# Side-chain changes in a nanobody modelled against the chaperone NapD

The target was the chaperone NapD from Alphaproteobacteria.

Target sequence: MSDPRWHVSSAVVTVADGAWQEVRRLVEAIDGVEVHGGDDTRLIVTIEGTSTGQLGDKLTEINLMEGVLAANMVFEHAEEPEETTCHST

Starting nanobody, numbered sequentially along the chain: DVQLVESGGGLVQPGGSLRLSCAASGRTFSDNVMGWFRQAPGKAREFVVAIVSTGGTTDAVSLEGRFTISRDNAKNTVYLQINSLRPEDTAVYYCASLQLNFNFGFRLPESYDYWGQGTLVTVSS

Co-folded model of the target and the binder:
């Protein structure tokens, strides 16, 4: 039994005017990060990892990008892996 | 809690260089993001540069790379090297500390938890 906890979060990435396309490209390159929407001023992403610390590291990487003003985690869910179940409790 | 004290400000000539220091005391310095901001008279506080605990940096593009941040965790000190000084760089420079959480932006003053009193840099001929 070595499976770590699974962490998934949604985040809103606020971007500077004119930066959203470049930021989207950079964010999509991060392992475990997917872009699910947004507009000219923000990206809606999901961040996956094996710990809250790993999610934080990915948020930090996003915040270091030129054109990113802020990144706010909206929801974090942590679920322990179960051997046989197909639904969460 | 964290206290921040800036030093190194003063009067310099255009084209000159200056190094500012920010000494931190209190809780663990090495885990926080450190940033430099500045405020010219009559203007809003402006982001200059930030450094994360692992050494990554980000800066304001408008400053054309003239501002470099570094940190010395053993001394609990952050430095700002300012090169090619111009009259528009005249401002009070503030050191700030951010303890990471889920809601932050390194360029946003409201993300930072602790602030120094500031040190004045004046650039004039």
């Amino acid at each position: 039994m070595s499976d770590p906890r699974w962490h998934v979060s949604s985040a809103v990435v606020t971007v500077a005017d004119g930066a959203w396309q470049e930021v989207r490209r950079l964010v999509e390159a991060i392992d475990g990060v997917e872009v699910h929407g947004g507009d000219d001023t923000r990206l809606i992403v999901t961040i996956e990892g094996t710990s809250t610390g790993q999610l934080g590291d990915k948020l930090t990487e996003i915040n270091l990008m030129e054109g990113v003003l802020a990144a706010n985690m909206v929801f974090e869910h942590a679920e322990e892996p179960e051997e046989t179940t197909c639904h969460s409790t | 809690d964290v206290q921040l004290v800036e030093s190194g400000g003063g009067l310099v000539q255009p084209g000159g260089s200056l190094r500012l220091s920010c000494a931190a005391s209190g809780r663990t310095f090495s885990d926080n993001v450190m940033g430099w901001f500045r405020q010219a008279p009559g203007k809003a506080r402006e982001f200059v540069v930030a450094i994360v605990s692992t050494g990554g940096t980000t800066d304001a593009v408008s400053l054309e790379g003239r501002f470099t941040i570094s940190r010395d965790n053993a001394k609990n000190t952050v430095y700002l090297q300012i090169n090619s000084l111009r009259p528009e760089d005249t401002a009070v420079y503030y050191c700030a500390s951010l303890q990471l959480n889920f809601n932050f932006g390194f360029r946003l003053p409201e993300s930072y938890d602790y602030w120094g009193q500031g040190t004045l840099v004046t650039v004039s001929s």

All structures and outcomes described here were computed, and none rests on a measured affinity.

## Step 1: F102L and F106W

The CDR3 changes F102L and F106W gave a poorer predicted binder than the starting design, which remained the parent. Binder Phe102 had rested against Met73 on a target strand, their backbones joined by hydrogen bonding. Binder Phe106 had covered Thr60, Asn63 and Leu64 on a target helix. The variant could not be placed reliably. Leucine may have offered too little surface, or tryptophan too much bulk.

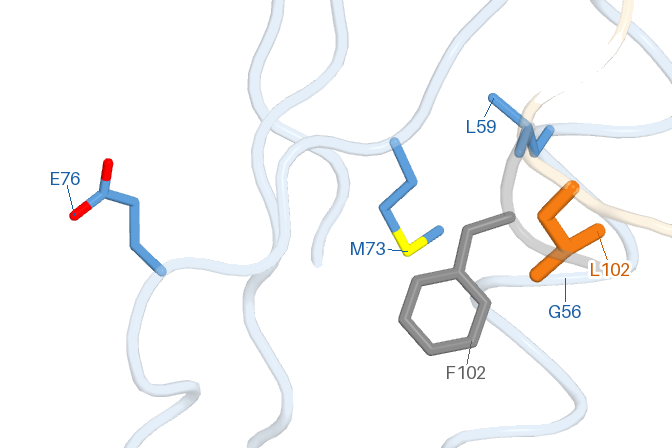
F102L beside target Gly56, Leu59, Met73 and Glu76, with the old side chain in gray, the new one in orange and target residues in blue. Each close-up shows one of several predicted models, with close polar atoms joined by dashes; the text goes by what most predictions agree on, which may be fewer bonds.

## Step 2: G56V and F102M

Combining G56V in CDR2 with F102M in CDR3 was predicted to be damaging, and the parent was kept. Binder Gly56 had only grazed target Leu64, while Phe102 had lain against target Met73. No dependable binding mode emerged. Methionine preserved hydrophobicity but gave up the flat ring, a plausible cost, although a branched valine in place of flexible glycine could also have strained CDR2.

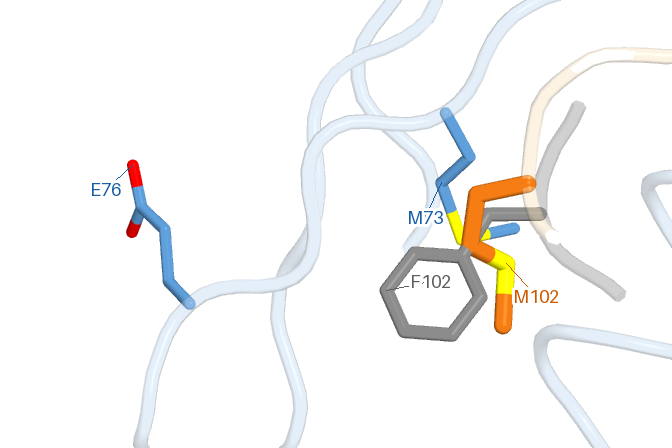
F102M near target Met73 and Glu76.

## Step 3: F106L

On its own, F106L in CDR3 was predicted to be advantageous, and the variant became the parent. Leu106 retained the packing against target Asn63 and Leu64, gave up that against Thr60, and hydrogen-bonded to Asn63 through its backbone. Elsewhere, binder Phe102 gained contact with target Leu59, and binder Arg107 formed new hydrogen bonds to the backbone of target Leu64 and Met65. Binder Thr58 lost its hydrogen bond to the Leu64 backbone. The smaller side chain probably let CDR3 settle more closely against the end of the helix.

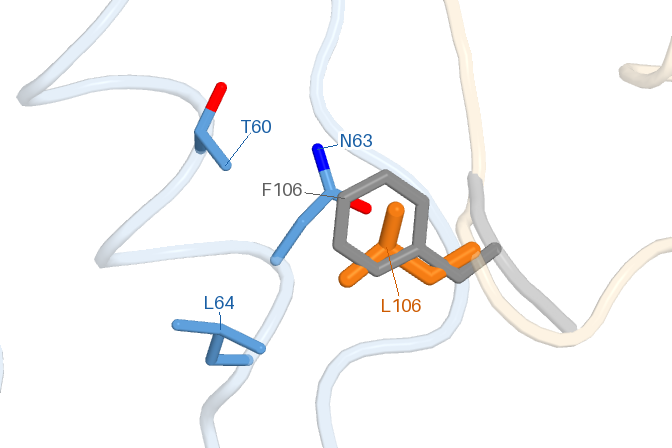
F106L against target Thr60, Asn63 and Leu64.

## Step 4: N103A and R107E

With N103A and R107E, both in CDR3, the design ranked far lower and was set aside. Binder Asn103 had packed against and hydrogen-bonded to target Asn72. Binder Arg107 had bonded to the backbone of target Asn63, Leu64, Met65 and Val68, where the helix gives way to a loop. The variant's position was uncertain. Exposed carbonyls at a helix end suit a positively charged donor, so glutamate was probably a mismatch, but alanine also removed the amide that had met Asn72.

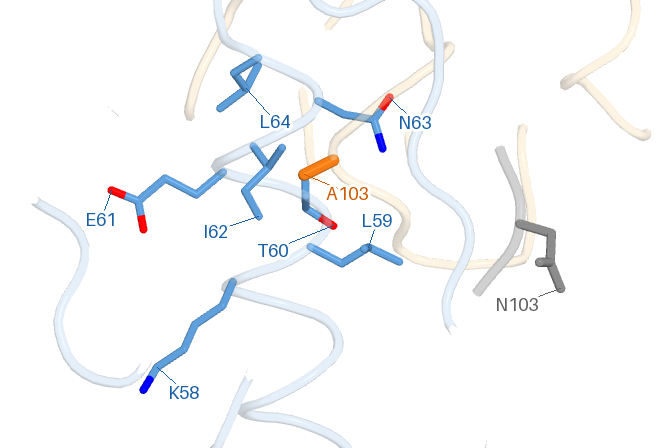
N103A, with the variant laid onto the parent's pose, shown with the target stretch from Lys58 to Leu64.

## Step 5: F102L and G105M

The predicted effect of F102L with G105M in CDR3 was strongly negative, leaving the parent in place. In that parent, Phe102 spanned target Thr52, Gly56 and Leu59 on the helix as well as Met73 and Phe75. Binder Gly105 lightly brushed target Asn63, Leu69 and Ala70. The model found no convincing placement. Leucine may have underfilled the broad site of the ring, and methionine may have crowded the loop.

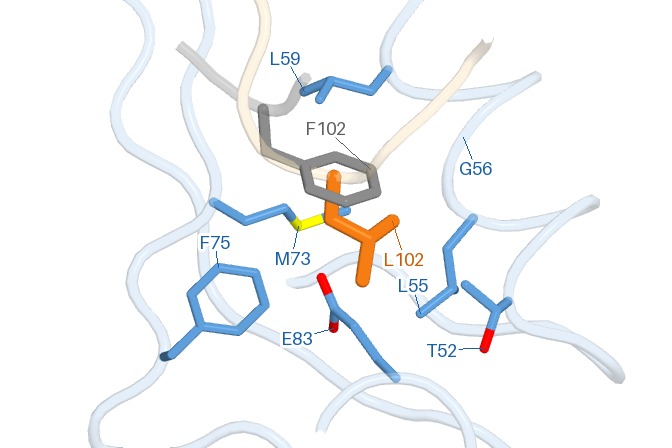
F102L among target Thr52, Leu55, Gly56, Leu59, Met73 and Phe75.

## Step 6: N103Q and F104I

The adjacent CDR3 changes N103Q and F104I produced a much poorer predicted binder and were not kept. Asn103 had engaged target Asn72, while Phe104 had packed on target Leu59, Thr60 and Asn63 and hydrogen-bonded through its backbone to Asn63 and Ala71. No reliable complex was obtained. Although both changes preserved general chemical character, this segment may have depended on exact shape: glutamine reaches farther than asparagine, and isoleucine branches near the backbone and lacks a ring.

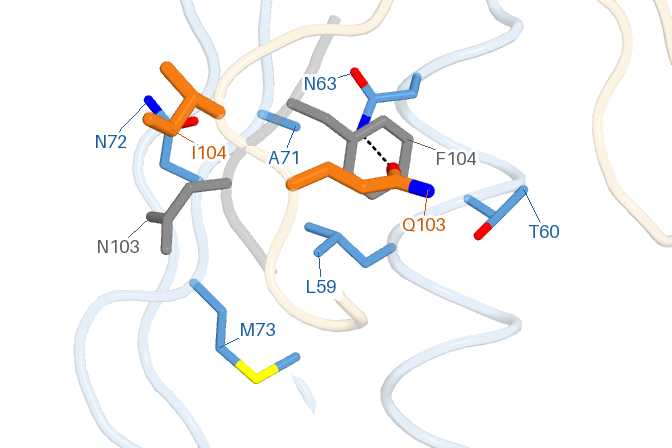
N103Q and F104I near target Leu59, Thr60, Asn63, Ala71, Asn72 and Met73.

## Step 7: G56Q and F102W

A design carrying G56Q in CDR2 and F102W in CDR3 was predicted to bind better and became the parent. Binder Gln56 packed against target Leu64, which glycine had scarcely reached. Trp102 preserved the backbone pairing with target Met73 and the packing on Thr52, Gly56 and Met73, and it reached Leu55 while drawing away from Leu59 and, in this model, Phe75. Binder Asn103 lost its hydrogen bond to target Asn72. The larger ring plausibly suited the space left by the target's side-chain-free Gly56, although the gain could not be assigned to either change alone.

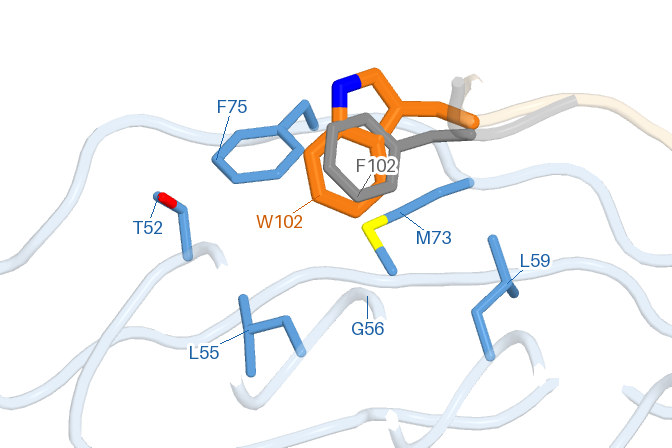
F102W among target Thr52, Leu55, Gly56, Leu59, Met73 and Phe75.

## Step 8: F104V and L106F

Introducing F104V and L106F into CDR3 made the design rank lower, so the parent stood. Val104 kept the backbone pairing with target Ala71 but lost the packing on Leu59 and Asn63 and the hydrogen bond to Asn63. Phe106 regained target Thr60 at the expense of its own backbone bond to Asn63. Binder Thr58 recovered its bond to target Leu64, while Arg107 let go of the Asn63, Leu64 and Met65 backbone. This largely reversed the rearrangement of step 3, and valine was probably also too short to reach the helix.

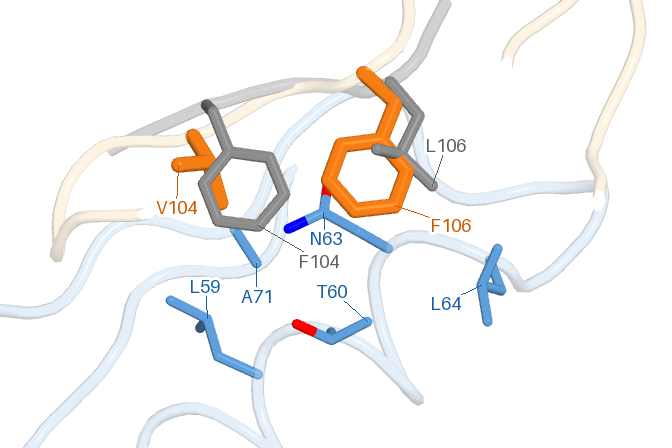
F104V and L106F beside target Leu59, Thr60, Asn63, Leu64 and Ala71.

## Step 9: S53P and N101G

For S53P in CDR2 together with N101G in CDR3, the predicted effect was positive, and both were carried into a new parent. Neither serine nor proline at binder position 53 touched the target consistently, and position 101 only skimmed target Leu59 before and after. The contacts therefore did not explain the gain. Proline restricts a backbone and glycine frees it, so loop shape may have been involved.

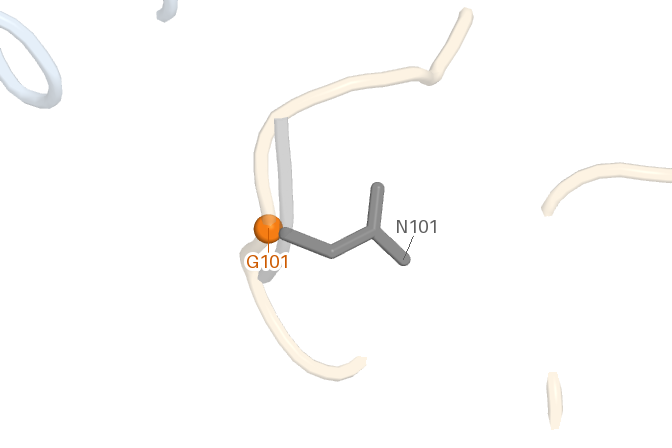
N101G, with no target residue close enough to be drawn.

## Step 10: V33A and Q56G

The pair V33A in CDR1 and Q56G in CDR2 was predicted to be tolerated, ranking about level with the parent, which was retained. Binder position 33 made no persistent target contact with either side chain. Restoring glycine at 56 reduced the packing on target Leu64 to a glancing touch, and binder Arg107 lost its bonds to the backbone of target Asn63, Leu64 and Met65. These contacts were apparently dispensable here, unless Ala33 compensated indirectly.

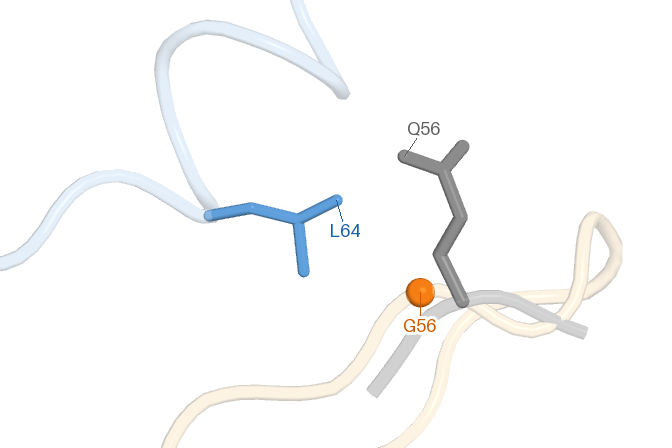
Q56G next to target Leu64.

## Step 11: D31N and Q56G

When Q56G was paired instead with D31N in CDR1, the design was predicted to bind worse, and the parent again stayed. The packing of binder Gln56 on target Leu64 was largely lost, as before, and neither Asp31 nor Asn31 had a lasting target contact. The contacts did not account for the difference from step 10, which may have reflected an indirect effect of either CDR1 change.

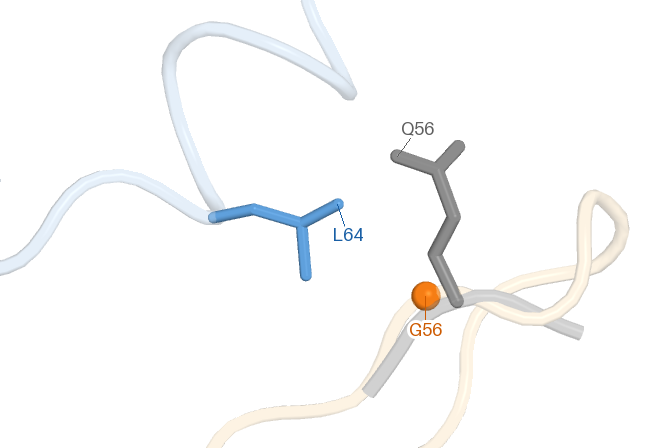
Q56G and the neighbouring target residue Leu64.

## Step 12: V52T and N103L

Together, V52T in CDR2 and N103L in CDR3 were predicted to be severely damaging, and neither was adopted. Binder Val52 had packed on target Thr60 and Leu64, and Asn103 on target Asn72. The variant had no well-defined placement. Each change roughly preserved size but altered polarity, potentially setting a hydroxyl against the nonpolar Leu64 and a hydrocarbon against the polar Asn72.

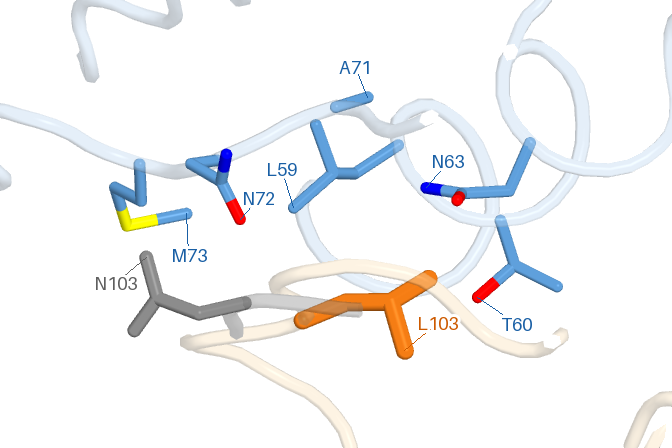
N103L near target Asn63, Ala71, Asn72 and Met73.

## Step 13: T58M and G101L

The variant with T58M in CDR2 and G101L in CDR3 ranked far below the parent and was discarded. Binder Thr58 had rested on target Leu64, and Gly101 had made only marginal contact with target Leu59. The complex could not be modelled with confidence. Both changes added bulk that may not have fitted, and leucine would also have limited the backbone freedom next to Trp102.

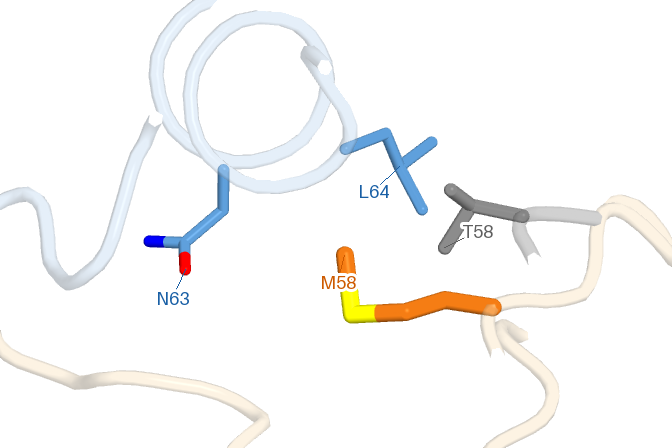
T58M beside target Asn63 and Leu64.

## Step 14: N103T and R107T

Placing threonine at two CDR3 positions, N103T and R107T, gave a far poorer predicted binder, so the parent was unchanged. Asn103 had lain against target Asn72, and Arg107 had bonded to the backbone of target Asn63, Leu64, Met65 and Val68. The resulting arrangement was unreliable. Threonine is polar but probably too short to substitute for arginine, and its branching may also have disturbed position 103.

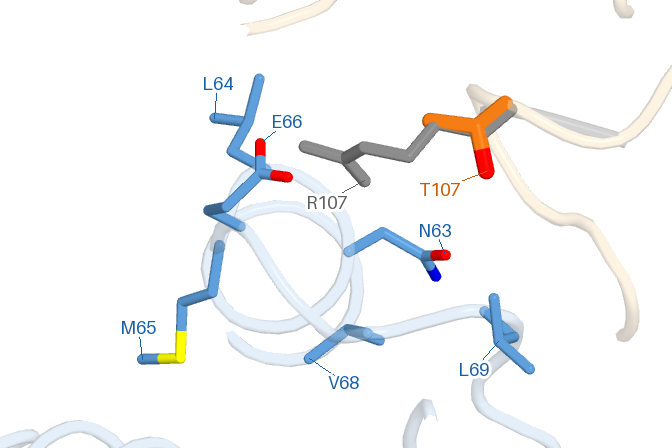
R107T, with the variant laid onto the parent's pose, beside target Asn63, Leu64, Met65, Glu66, Val68 and Leu69.

## Step 15: W102Y and R107Y

A large negative effect was predicted for W102Y with R107Y in CDR3, and the parent was kept. Trp102 had contacted target Thr52, Leu55, Gly56, Met73 and Phe75, while Arg107 had bound the target backbone at the helix end. No trustworthy pose was found. Tyrosine may have pushed a hydroxyl into the largely nonpolar site at 102, and at 107 it lacked arginine's charge and flexible reach.

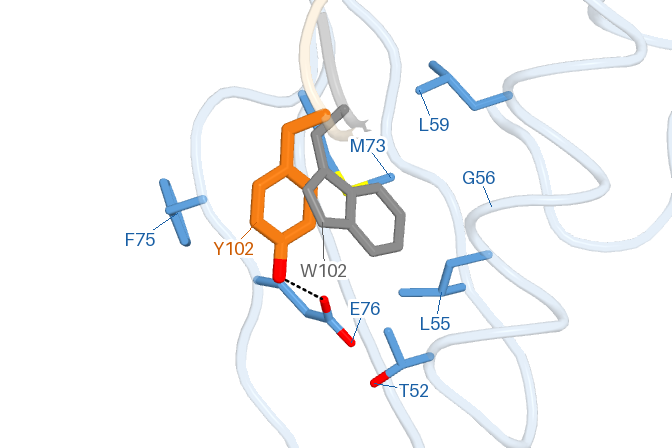
W102Y among target Thr52, Leu55, Gly56, Leu59, Met73 and Phe75.

## Step 16: L100V and L108D

The CDR3 changes L100V and L108D were predicted to make binding much worse and were rejected. Binder position 100 grazed target Thr60 as either leucine or valine. Binder Leu108 had lightly touched target Leu69 and Ala70, whereas Asp108 held no regular contact. So small a loss hardly explained the outcome. The leucines may have supported the fold of CDR3, or a charge may have been unwelcome beside nonpolar target residues.

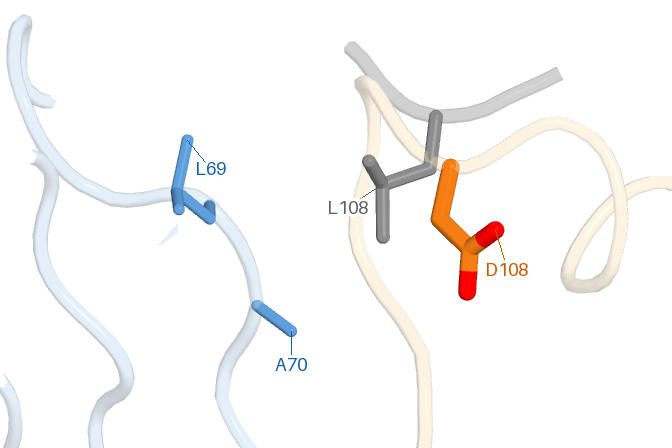
L108D near target Leu69 and Ala70.

## The resulting design and the preferences of NapD

The best design arose in step 9 and carried S53P, G56Q, N101G, F102W and F106L. It ranked far higher than the starting nanobody, with a moderately confident predicted interface.

Final sequence: DVQLVESGGGLVQPGGSLRLSCAASGRTFSDNVMGWFRQAPGKAREFVVAIVPTGQTTDAVSLEGRFTISRDNAKNTVYLQINSLRPEDTAVYYCASLQLGWNFGLRLPESYDYWGQGTLVTVSS

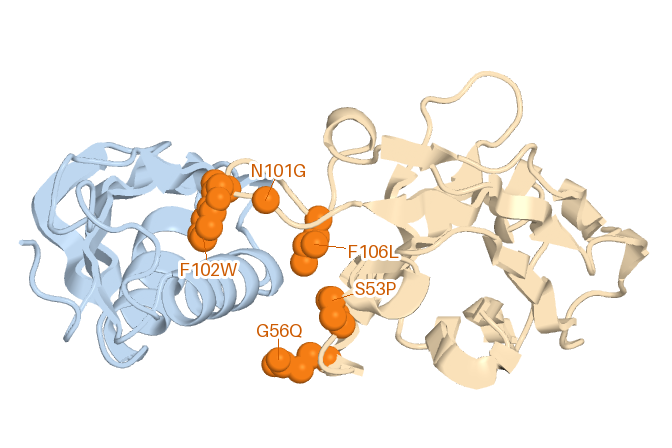
The whole final complex, with the target in pale blue, the binder in pale orange and side chains that differ from the start as orange spheres.

The predictions favored a CDR3 that paired its backbone with target Ala71 and Met73 while laying hydrophobic side chains on the neighbouring helix. They favored tryptophan or phenylalanine at binder position 102, between target Gly56 and Met73, and phenylalanine at 104, over target Leu59 and Asn63. Position 106 was better served by leucine than by phenylalanine, the only preference isolated by a single change. Asn103 against target Asn72 and Arg107 at the helix end appeared worth preserving, since every variant replacing either ranked far lower.

Around this core, binder Val52, Gln56 and Thr58 covered target Leu64, although Gln56 was not always needed, and framework Val61 met target Glu66. Pro53 and Gly101 were favored as a pair. With the caution that these changes all came in pairs, the predictions argued against aliphatic residues at binder positions 102 and 104, tyrosine at 102, tryptophan at 106, a polar residue at 52, bulky aliphatic side chains at 58, 101 and 105, and negative charge at 107 or 108.